# Antibody Fv variants against a Haladaptatus DUF7344 domain-containing protein

The target is a DUF7344 domain-containing protein from Haladaptatus.

Target sequence: MVGEAMTNSETPTETGISTAAPSTRDLSNVFDALQRPERRTVLSFLHECDADTIELDELGAHVSSRLTGTDETLVRSMLHHHHLPKLADYGFIDYDRTTLVIRPCADVDELLPLFVE

Starting Fv, numbered sequentially along each chain: VH: QVQLVESGGGVVRPGRSLRLSCAASGFTFSSDDMNWVRQAPGKGLEWVAYISSAGNRKYYRDSVKGRFTISRDDSKNTLYLQMNSLRTEDTAVYYCAREPEILDPGGATVGAMDVWGLGTTVTVSS VL: DIVMTQSPLSLSVTPGEPASISCRSSQSVTFLPGFYDLDWYLQKPGHSPQLLIYLNTYRFSGVPDRFSGSGSGTEYTLKISRVEAEDVGVYYCMQSYEHPYTFGQGTKLEIK

Structure prediction before any mutation:
């Protein structure tokens, strides 16, 4: 199976258990997810971190430290209200809005070439 | 220039259907969440429906749930509200409103509606 | 649903004088300490609503600094330090803490 299926333009669906369709995300969704430095920083951190879960406070501190000109408290608000829900919509994470806990989903390692190192 | 333009309003009898459209221009429509908000004659603002930028999360006020469907077509930069089984209490001006990814020049993203259309009038009467 | 209750519902102010509008929520709209998911909108006569304040205290771009928001818990206040003729209209608070988003009833501000 070719792992380049990220170039296919498919709508996001439930978990990729179908044998009839590629097991890749919609390319448009991947590009939208990577469009913002905040979201790229989140995904990079989740890849680097060897933890099953991350709390919003810790994630916010990391994102704030990597992005200049943005107050940490405002960064946490933006993550909670917008960036984390968007990443969850695209299947990169699970975000529990009540406990403020993030769990990485899907194979974030397939996104490493897109992070430009 | 960022702009939202609603259309599709009209006068209909109870039980009928209408489809509202909201044409977006001047911004990256696919990145933003969208809302419909209505205002009955002489009354206050009432939130109606929400759709996420991905199009997969949708929420409705209870009084329209099961009758109204919000949708978006990002290839046409257009938001829709399909209104079925219309009732007299649905009579209102309907606004589409943007819930942007970037709210202010500083790049902040929050759950506020910064750009509103001029509204389209829906009248449901026998 | 979170109920938003505004007071007063109507306000008549002499130009240059301050004005104050209260908004009370039926439950806390706090996401984090110091961050309240409460927005303020102005609808001028014959116009669409426009955003004034988001997250309780942040002025939207282009909004004059005579507008300020404050409050905590379930009580919030919009203040206008010196009312001008262009400030007439109906002011709404709205919670964005959870769906369904809900507005207050509106406060009509007029010039004496």
């Amino acid at each position: 199976m070719v792992g380049e299926a990220m170039t296919n333009s498919e709508t996001p669906t439930e978990t990729g258990i179908s044998t009839a369709a590629p097991s890749t995300r919609d390319l448009s969704n991947v590009f939208d997810a990577l469009q913002r430095p905040e979201r790229r920083t989140v995904l990079s951190f989740l890849h680097e971190c060897d933890a099953d879960t991350i709390e919003l406070d810790e994630l916010g501190a990391h994102v704030s430290s990597r992005l200049t000109g943005t107050d940490e408290t405002l960064v946490r608000s933006m993550l909670h209200h917008h960036h984390l829900p968007k990443l969850a919509d695209y299947g990169f994470i699970d975000y529990d809005r009540t406990t403020l806990v993030i769990r990485p989903c899907a194979d974030v390692d397939e996104l490493l070439p897109l992070f430009v190192e | 220039q960022v702009q939202l333009v609603e259309s599709g309003g009209g006068v209909v009898r109870p039980g009928r259907s209408l489809r509202l459209s909201c044409a977006a221009s001047g911004f990256t429509f696919s990145s933003d969440d969208m809302n419909w908000v209505r205002q009955a004659p002489g009354k206050g603002l009432e939130w109606v429906a929400y759709i996420s930028s991905a199009g997969n999360r949708k929420y409705y006020r209870d009084s329209v749930k099961g009758r109204f469907t919000i949708s978006r077509d990002d290839s046409k930069n257009t938001l829709y509200l399909q209104m079925n089984s219309l009732r007299t209490e649905d009579t209102a001006v309907y606004y589409c409103a943007r819930e942007p990814e970037i709210l202010d020049p500083g790049g902040a993203t929050v759950g506020a509606m910064d750009v509103w259309g001029l509204g389209t009038t829906v009248t449901v009467s026998s | 649903d979170i109920v938003m209750t505004q007071s007063p519902l109507s306000l008549s102010v002499t130009p240059g004088e301050p004005a104050s509008i209260s908004c009370r929520s039926s439950q806390s709209v706090t996401f984090l300490p110091g961050f309240y998911d409460l927005d303020w909108y102005l609808q001028k006569p014959g116009h669409s609503p426009q955003l004034l304040i988001y997250l309780n205290t942040y002025r939207f771009s282009g909004v004059p600094d005579r507008f300020s928001g404050s409050g905590s818990g379930t009580e919030y206040t919009l203040k206008i330090s010196r009312v001008e003729a262009e400030d007439v209209g109906v002011y709404y608070c709205m919670q964005s803490y959870e769906h369904p988003y809900t507005f207050g009833q509106g406060t009509k501000l007029e010039i004496k």

All structures and effects below are predictions from a structural model, plausible but untested by experiment.

## 1. Heavy-chain T109M

Heavy-chain T109, in CDR-H3, only grazes target M78. Methionine here is expected to leave affinity about the same, so the starting design remains the baseline. The longer side chain reaches target H82, and heavy-chain A54 gains contact with target D89, but this packing apparently adds little.

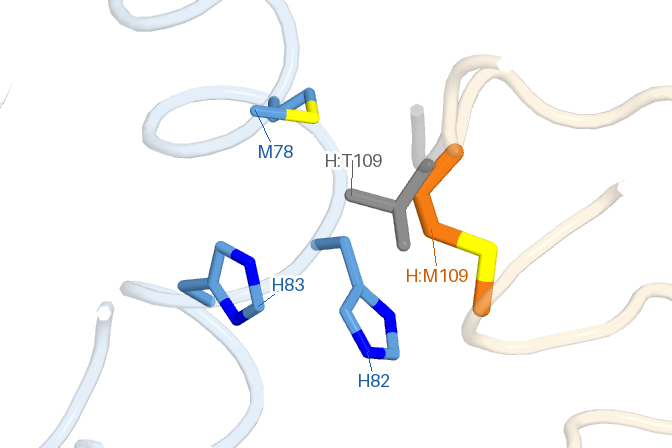
Heavy-chain T109M, with the old side chain in gray, the new one in orange, and target M78, H82 and H83 in blue. Each close-up shows one of several predicted models, with close polar atoms joined by dashes; the discussion ignores those that don't recur across predictions.

## 2. Heavy-chain T109V

This variant replaces the same threonine, at the edge of target M78, with the similarly sized valine. Predicted affinity holds level, and the baseline keeps T109. Valine makes no steady target contact, though heavy-chain A54 again meets target D89. The threonine hydroxyl seems dispensable in this pose.

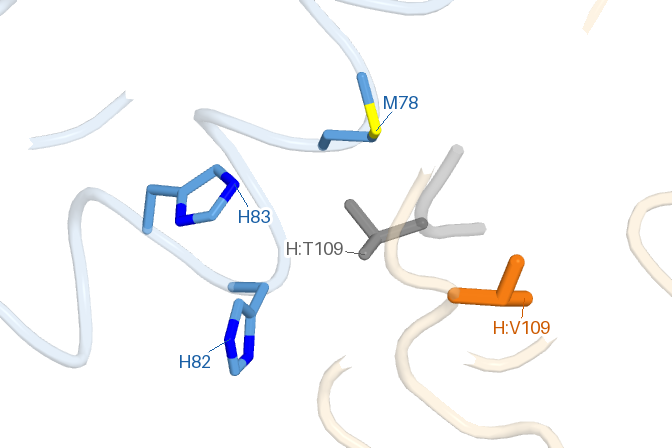
Heavy-chain T109V beside target M78, H82 and H83.

## 3. Light-chain D37F

Light-chain D37, in CDR-L1, hydrogen-bonds to target H81. Mutation to phenylalanine is expected to enhance affinity, and this variant becomes the baseline.

F37 packs against target M78 and H81, and the pose shifts. Heavy-chain S53 gains a hydrogen bond to target Y90, while light-chain L32 and Y97 meet target T73 and H81, respectively. An aromatic ring probably suits the methionine and histidine surface better than a carboxylate, which is costly to bury, though the other new contacts may contribute.

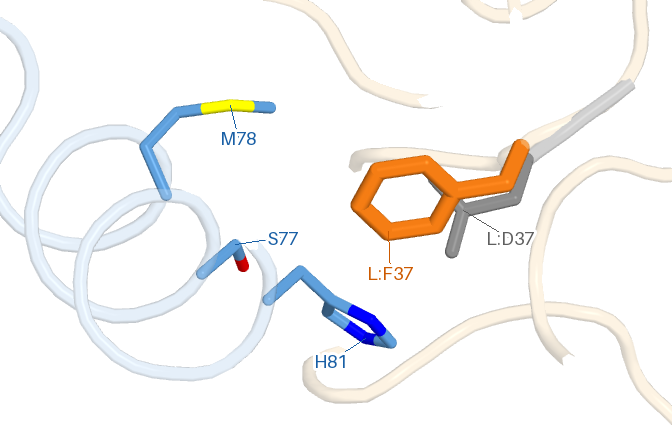
Light-chain D37F in superimposed models, with target S77, M78 and H81.

## 4. Light-chain L32S

In CDR-L1, light-chain L32 rests against target T73 and R76. Serine in its place is expected to reduce affinity sharply, so leucine stays. The variant cannot be placed reliably on the target, leaving its contacts unknown. Serine is plausibly too short to supply the packing that leucine provides.

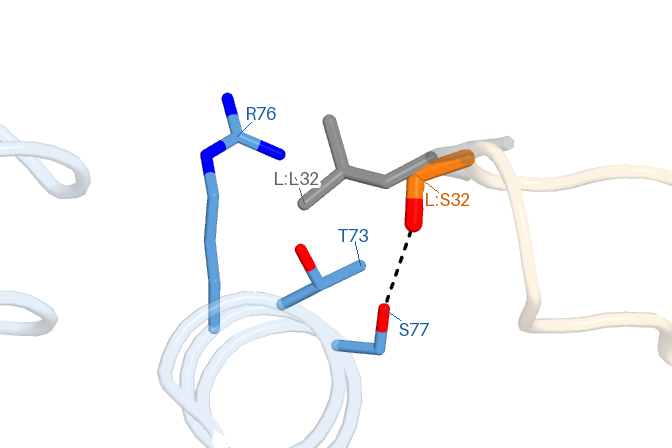
Light-chain L32S with target T73, R76 and S77.

## 5. Heavy-chain S53R

Arginine replaces heavy-chain S53, a CDR-H2 residue that hydrogen-bonds to target K86 and Y90. A large reduction in affinity is expected, and the mutation is dropped. No dependable binding pose emerges. A long, positive side chain may crowd a site that fits serine and repel target K86.

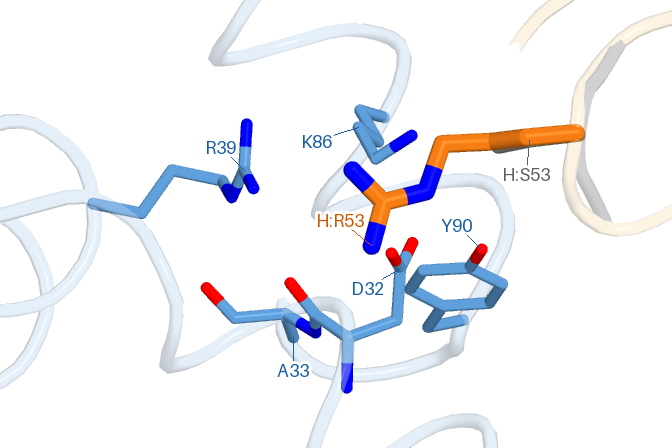
Heavy-chain S53R in superimposed models, with target D32, A33, R39, K86 and Y90.

## 6. Heavy-chain V110Y

Heavy-chain V110, in CDR-H3, lies against target H81 and H82. With tyrosine here, expected affinity is essentially unchanged, and the baseline stands. The ring retains both histidine contacts and extends to target M78, suggesting that the site has room for bulk but gains little from it.

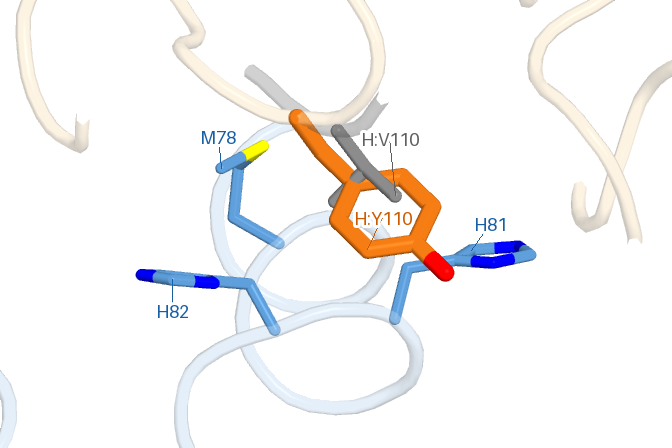
Heavy-chain V110Y near target M78, H81 and H82.

## 7. Heavy-chain S31R

Heavy-chain S31, in CDR-H1, hydrogen-bonds to target D32 and Q35 and, through its backbone, to target K86. Arginine is expected to have little effect on affinity and is not carried forward. Of these bonds, R31 keeps only the one to Q35. The contacts do not explain why losing the others costs so little.

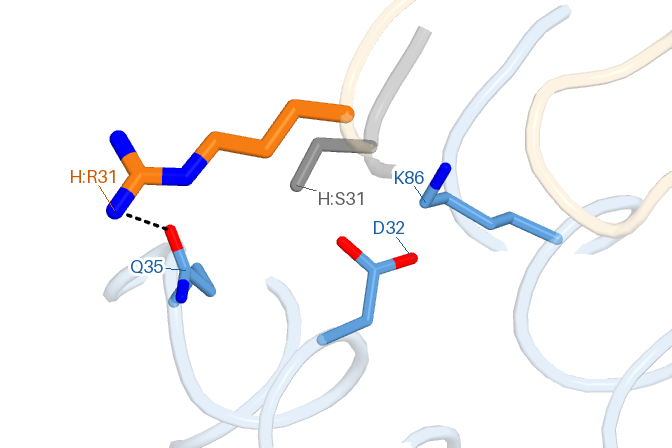
Heavy-chain S31R with target D32, Q35 and K86.

## 8. Light-chain F35V

Light-chain F35, in CDR-L1, packs against target D71, T73 and L74. Trimming it to valine is expected to enhance affinity greatly, and F35V joins D37F in the baseline.

V35 still touches target T73 and L74 but trades D71 for S77. Elsewhere, heavy-chain E101 gains salt bridges to target R36 and K86. The compact, branched side chain likely fits this helix better than a ring does, and may let CDR-H3 settle nearer the target's basic residues.

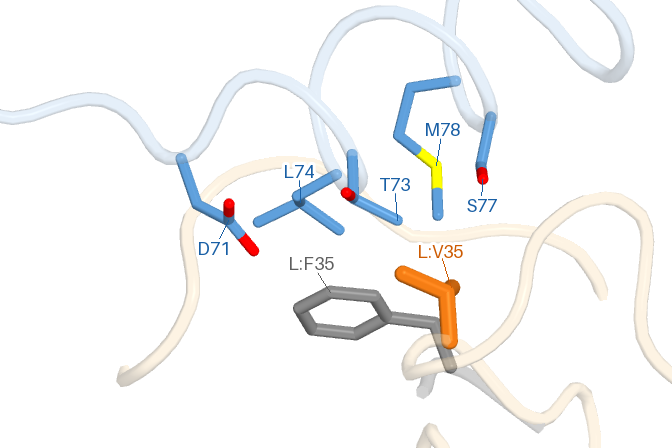
Light-chain F35V among target D71, T73, L74, S77 and M78.

## 9. Light-chain L32E

Glutamate takes the place of light-chain L32, which contacts target T73 and R76. No appreciable change in affinity is expected, so the baseline retains leucine.

E32 preserves that packing and adds a salt bridge to R76. However, heavy-chain E101 loses its salt bridge to target R36, and light-chain F31 loses contact with target H81. The gain and the losses may roughly cancel.

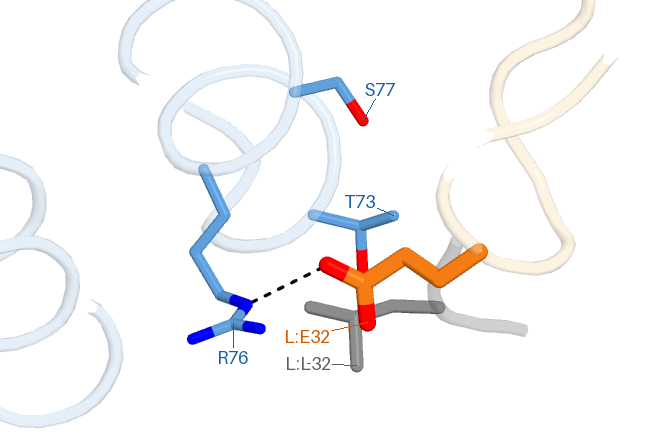
Light-chain L32E beside target T73, R76 and S77.

## 10. Heavy-chain R57P

Heavy-chain R57, in CDR-H2, packs against target D89 and forms a salt bridge with it. Proline is expected to reduce affinity substantially, and arginine stays.

P57 still touches D89 but cannot pair with its charge. Heavy-chain S31 loses its bonds to target D32 and K86, and heavy-chain A54 parts from D89. A new salt bridge from heavy-chain D33 to target K86 and a hydrogen bond from heavy-chain S53 to target D32 apparently fail to compensate. The missing charge pair is a likely cause, and proline may also distort the loop.

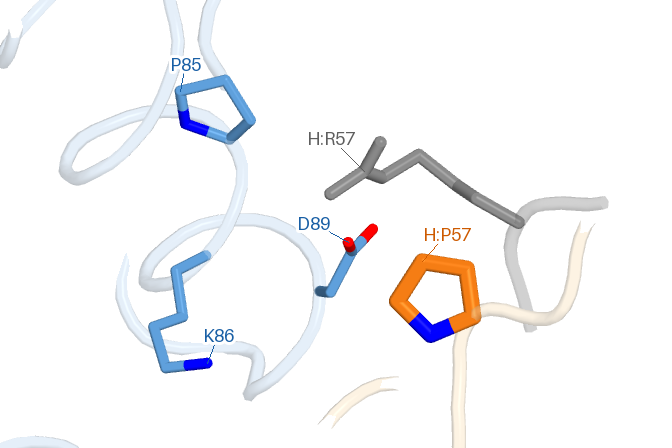
Heavy-chain R57P with target P85, K86 and D89.

## 11. Heavy-chain T109W

Heavy-chain T109, still only brushing target M78, becomes tryptophan. Affinity is expected to stay much as it is, and the mutation is set aside. The indole covers target M78 and H82, while heavy-chain E101 loses its salt bridge to target R36. As with methionine, extra packing here seems to bring no net benefit.

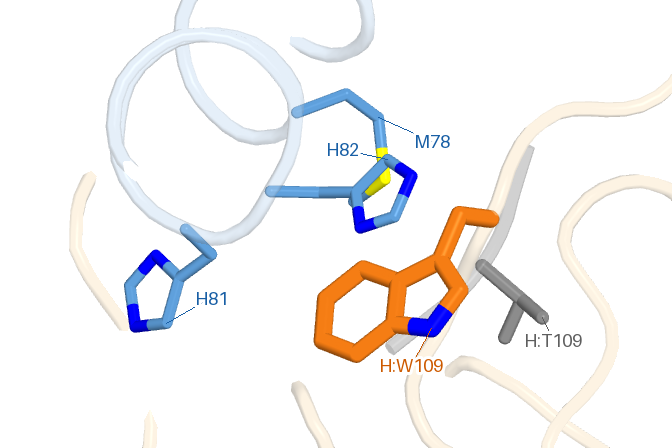
Heavy-chain T109W near target M78, H81 and H82.

## 12. Heavy-chain N56R

In CDR-H2, heavy-chain N56 touches target D89 and hydrogen-bonds to it. The change to arginine is predicted to be neutral for affinity, leaving the baseline as it is. R56 packs against D89 and bonds to its backbone. It forms no salt bridge, which may be why the added charge does not help.

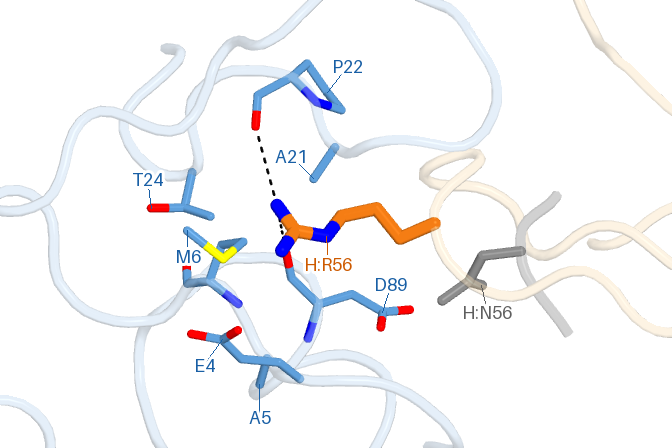
Heavy-chain N56R with target residues including A21, P22, T24 and D89.

## 13. Heavy-chain G111I

Heavy-chain G111, in CDR-H3, has no consistent contact with the target. Isoleucine here is expected to enhance affinity, and the mutation enters the baseline.

I111 packs against target H81 and H82, and the pose shifts. Heavy-chain L103 and A108 now meet target R36 and L74, respectively, and heavy-chain T109 hydrogen-bonds to R36. In exchange, heavy-chain E101 gives up its salt bridges to target R36 and K86, and heavy-chain I102 leaves R36. The benefit probably reflects both nonpolar cover for the histidines and the repositioned loop.

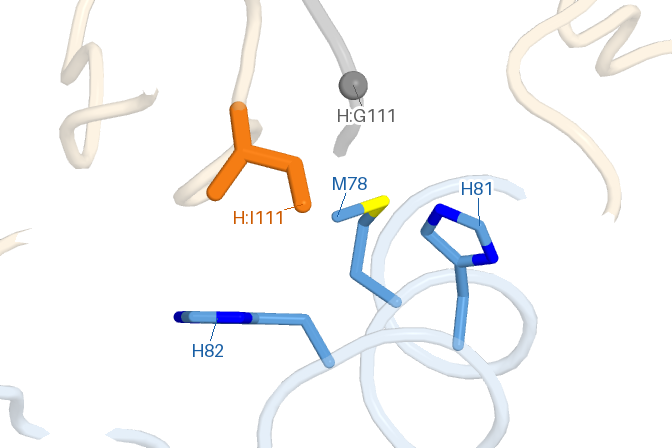
Heavy-chain G111I in superimposed models, with target M78, H81 and H82.

## 14. Light-chain L32F

Phenylalanine replaces light-chain L32, which still sits against target T73 and R76. Expected affinity hardly moves, and leucine is retained. F32 keeps the R76 contact and exchanges T73 for target S77. Since leucine, glutamate and phenylalanine all serve where serine does not, reaching R76 may matter more than polarity.

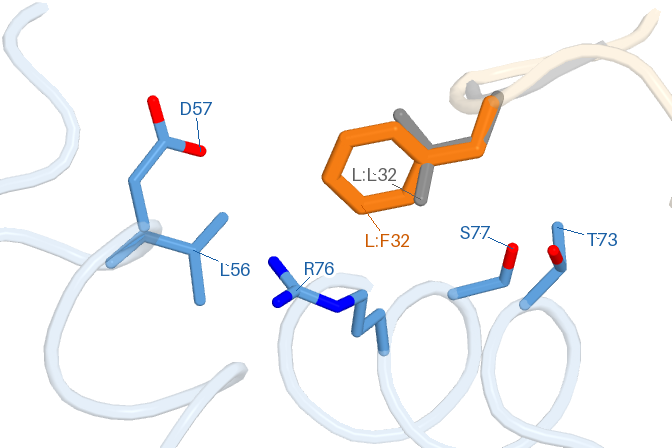
Light-chain L32F with target L56, D57, T73, R76 and S77.

## Final design and target preferences

The best design combines light-chain D37F and F35V with heavy-chain G111I. Together they are expected to enhance affinity greatly over the starting design, and the interface is modelled with confidence.

Final sequence: VH: QVQLVESGGGVVRPGRSLRLSCAASGFTFSSDDMNWVRQAPGKGLEWVAYISSAGNRKYYRDSVKGRFTISRDDSKNTLYLQMNSLRTEDTAVYYCAREPEILDPGGATVIAMDVWGLGTTVTVSS VL: DIVMTQSPLSLSVTPGEPASISCRSSQSVTFLPGVYFLDWYLQKPGHSPQLLIYLNTYRFSGVPDRFSGSGSGTEYTLKISRVEAEDVGVYYCMQSYEHPYTFGQGTKLEIK

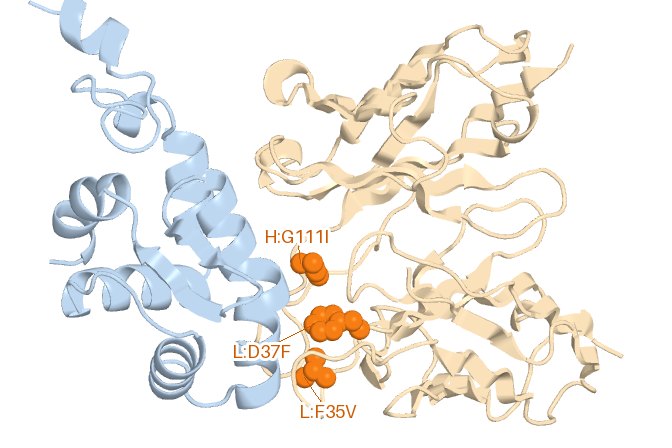
The whole final complex, with the target in pale blue, the Fv in pale orange, and side chains that differ from the start as orange spheres.

The predictions favor well-fitted nonpolar side chains along the target's helical stretch from T73 to H82. That means a compact valine at light-chain 35, an aromatic ring at light-chain 37 against target M78 and H81, and a branched aliphatic residue at heavy-chain 111 against target H81 and H82. Light-chain 32 appears to need enough length to pack against target R76.

Around target K86, D89 and Y90, they favor polar partners: a small hydrogen-bonding residue at heavy-chain 53 and a positive one at heavy-chain 57. Heavy-chain E101, paired with target R39, and light-chain F31, against target L56, H80 and L100, also form part of the interface, though no variant tests them.

Larger side chains at heavy-chain 31, 56, 109 and 110 bring no predicted gain, although those comparisons precede the shift in pose that accompanies G111I. The mutations to avoid, each expected to reduce affinity severely, are serine at light-chain 32, arginine at heavy-chain 53 and proline at heavy-chain 57.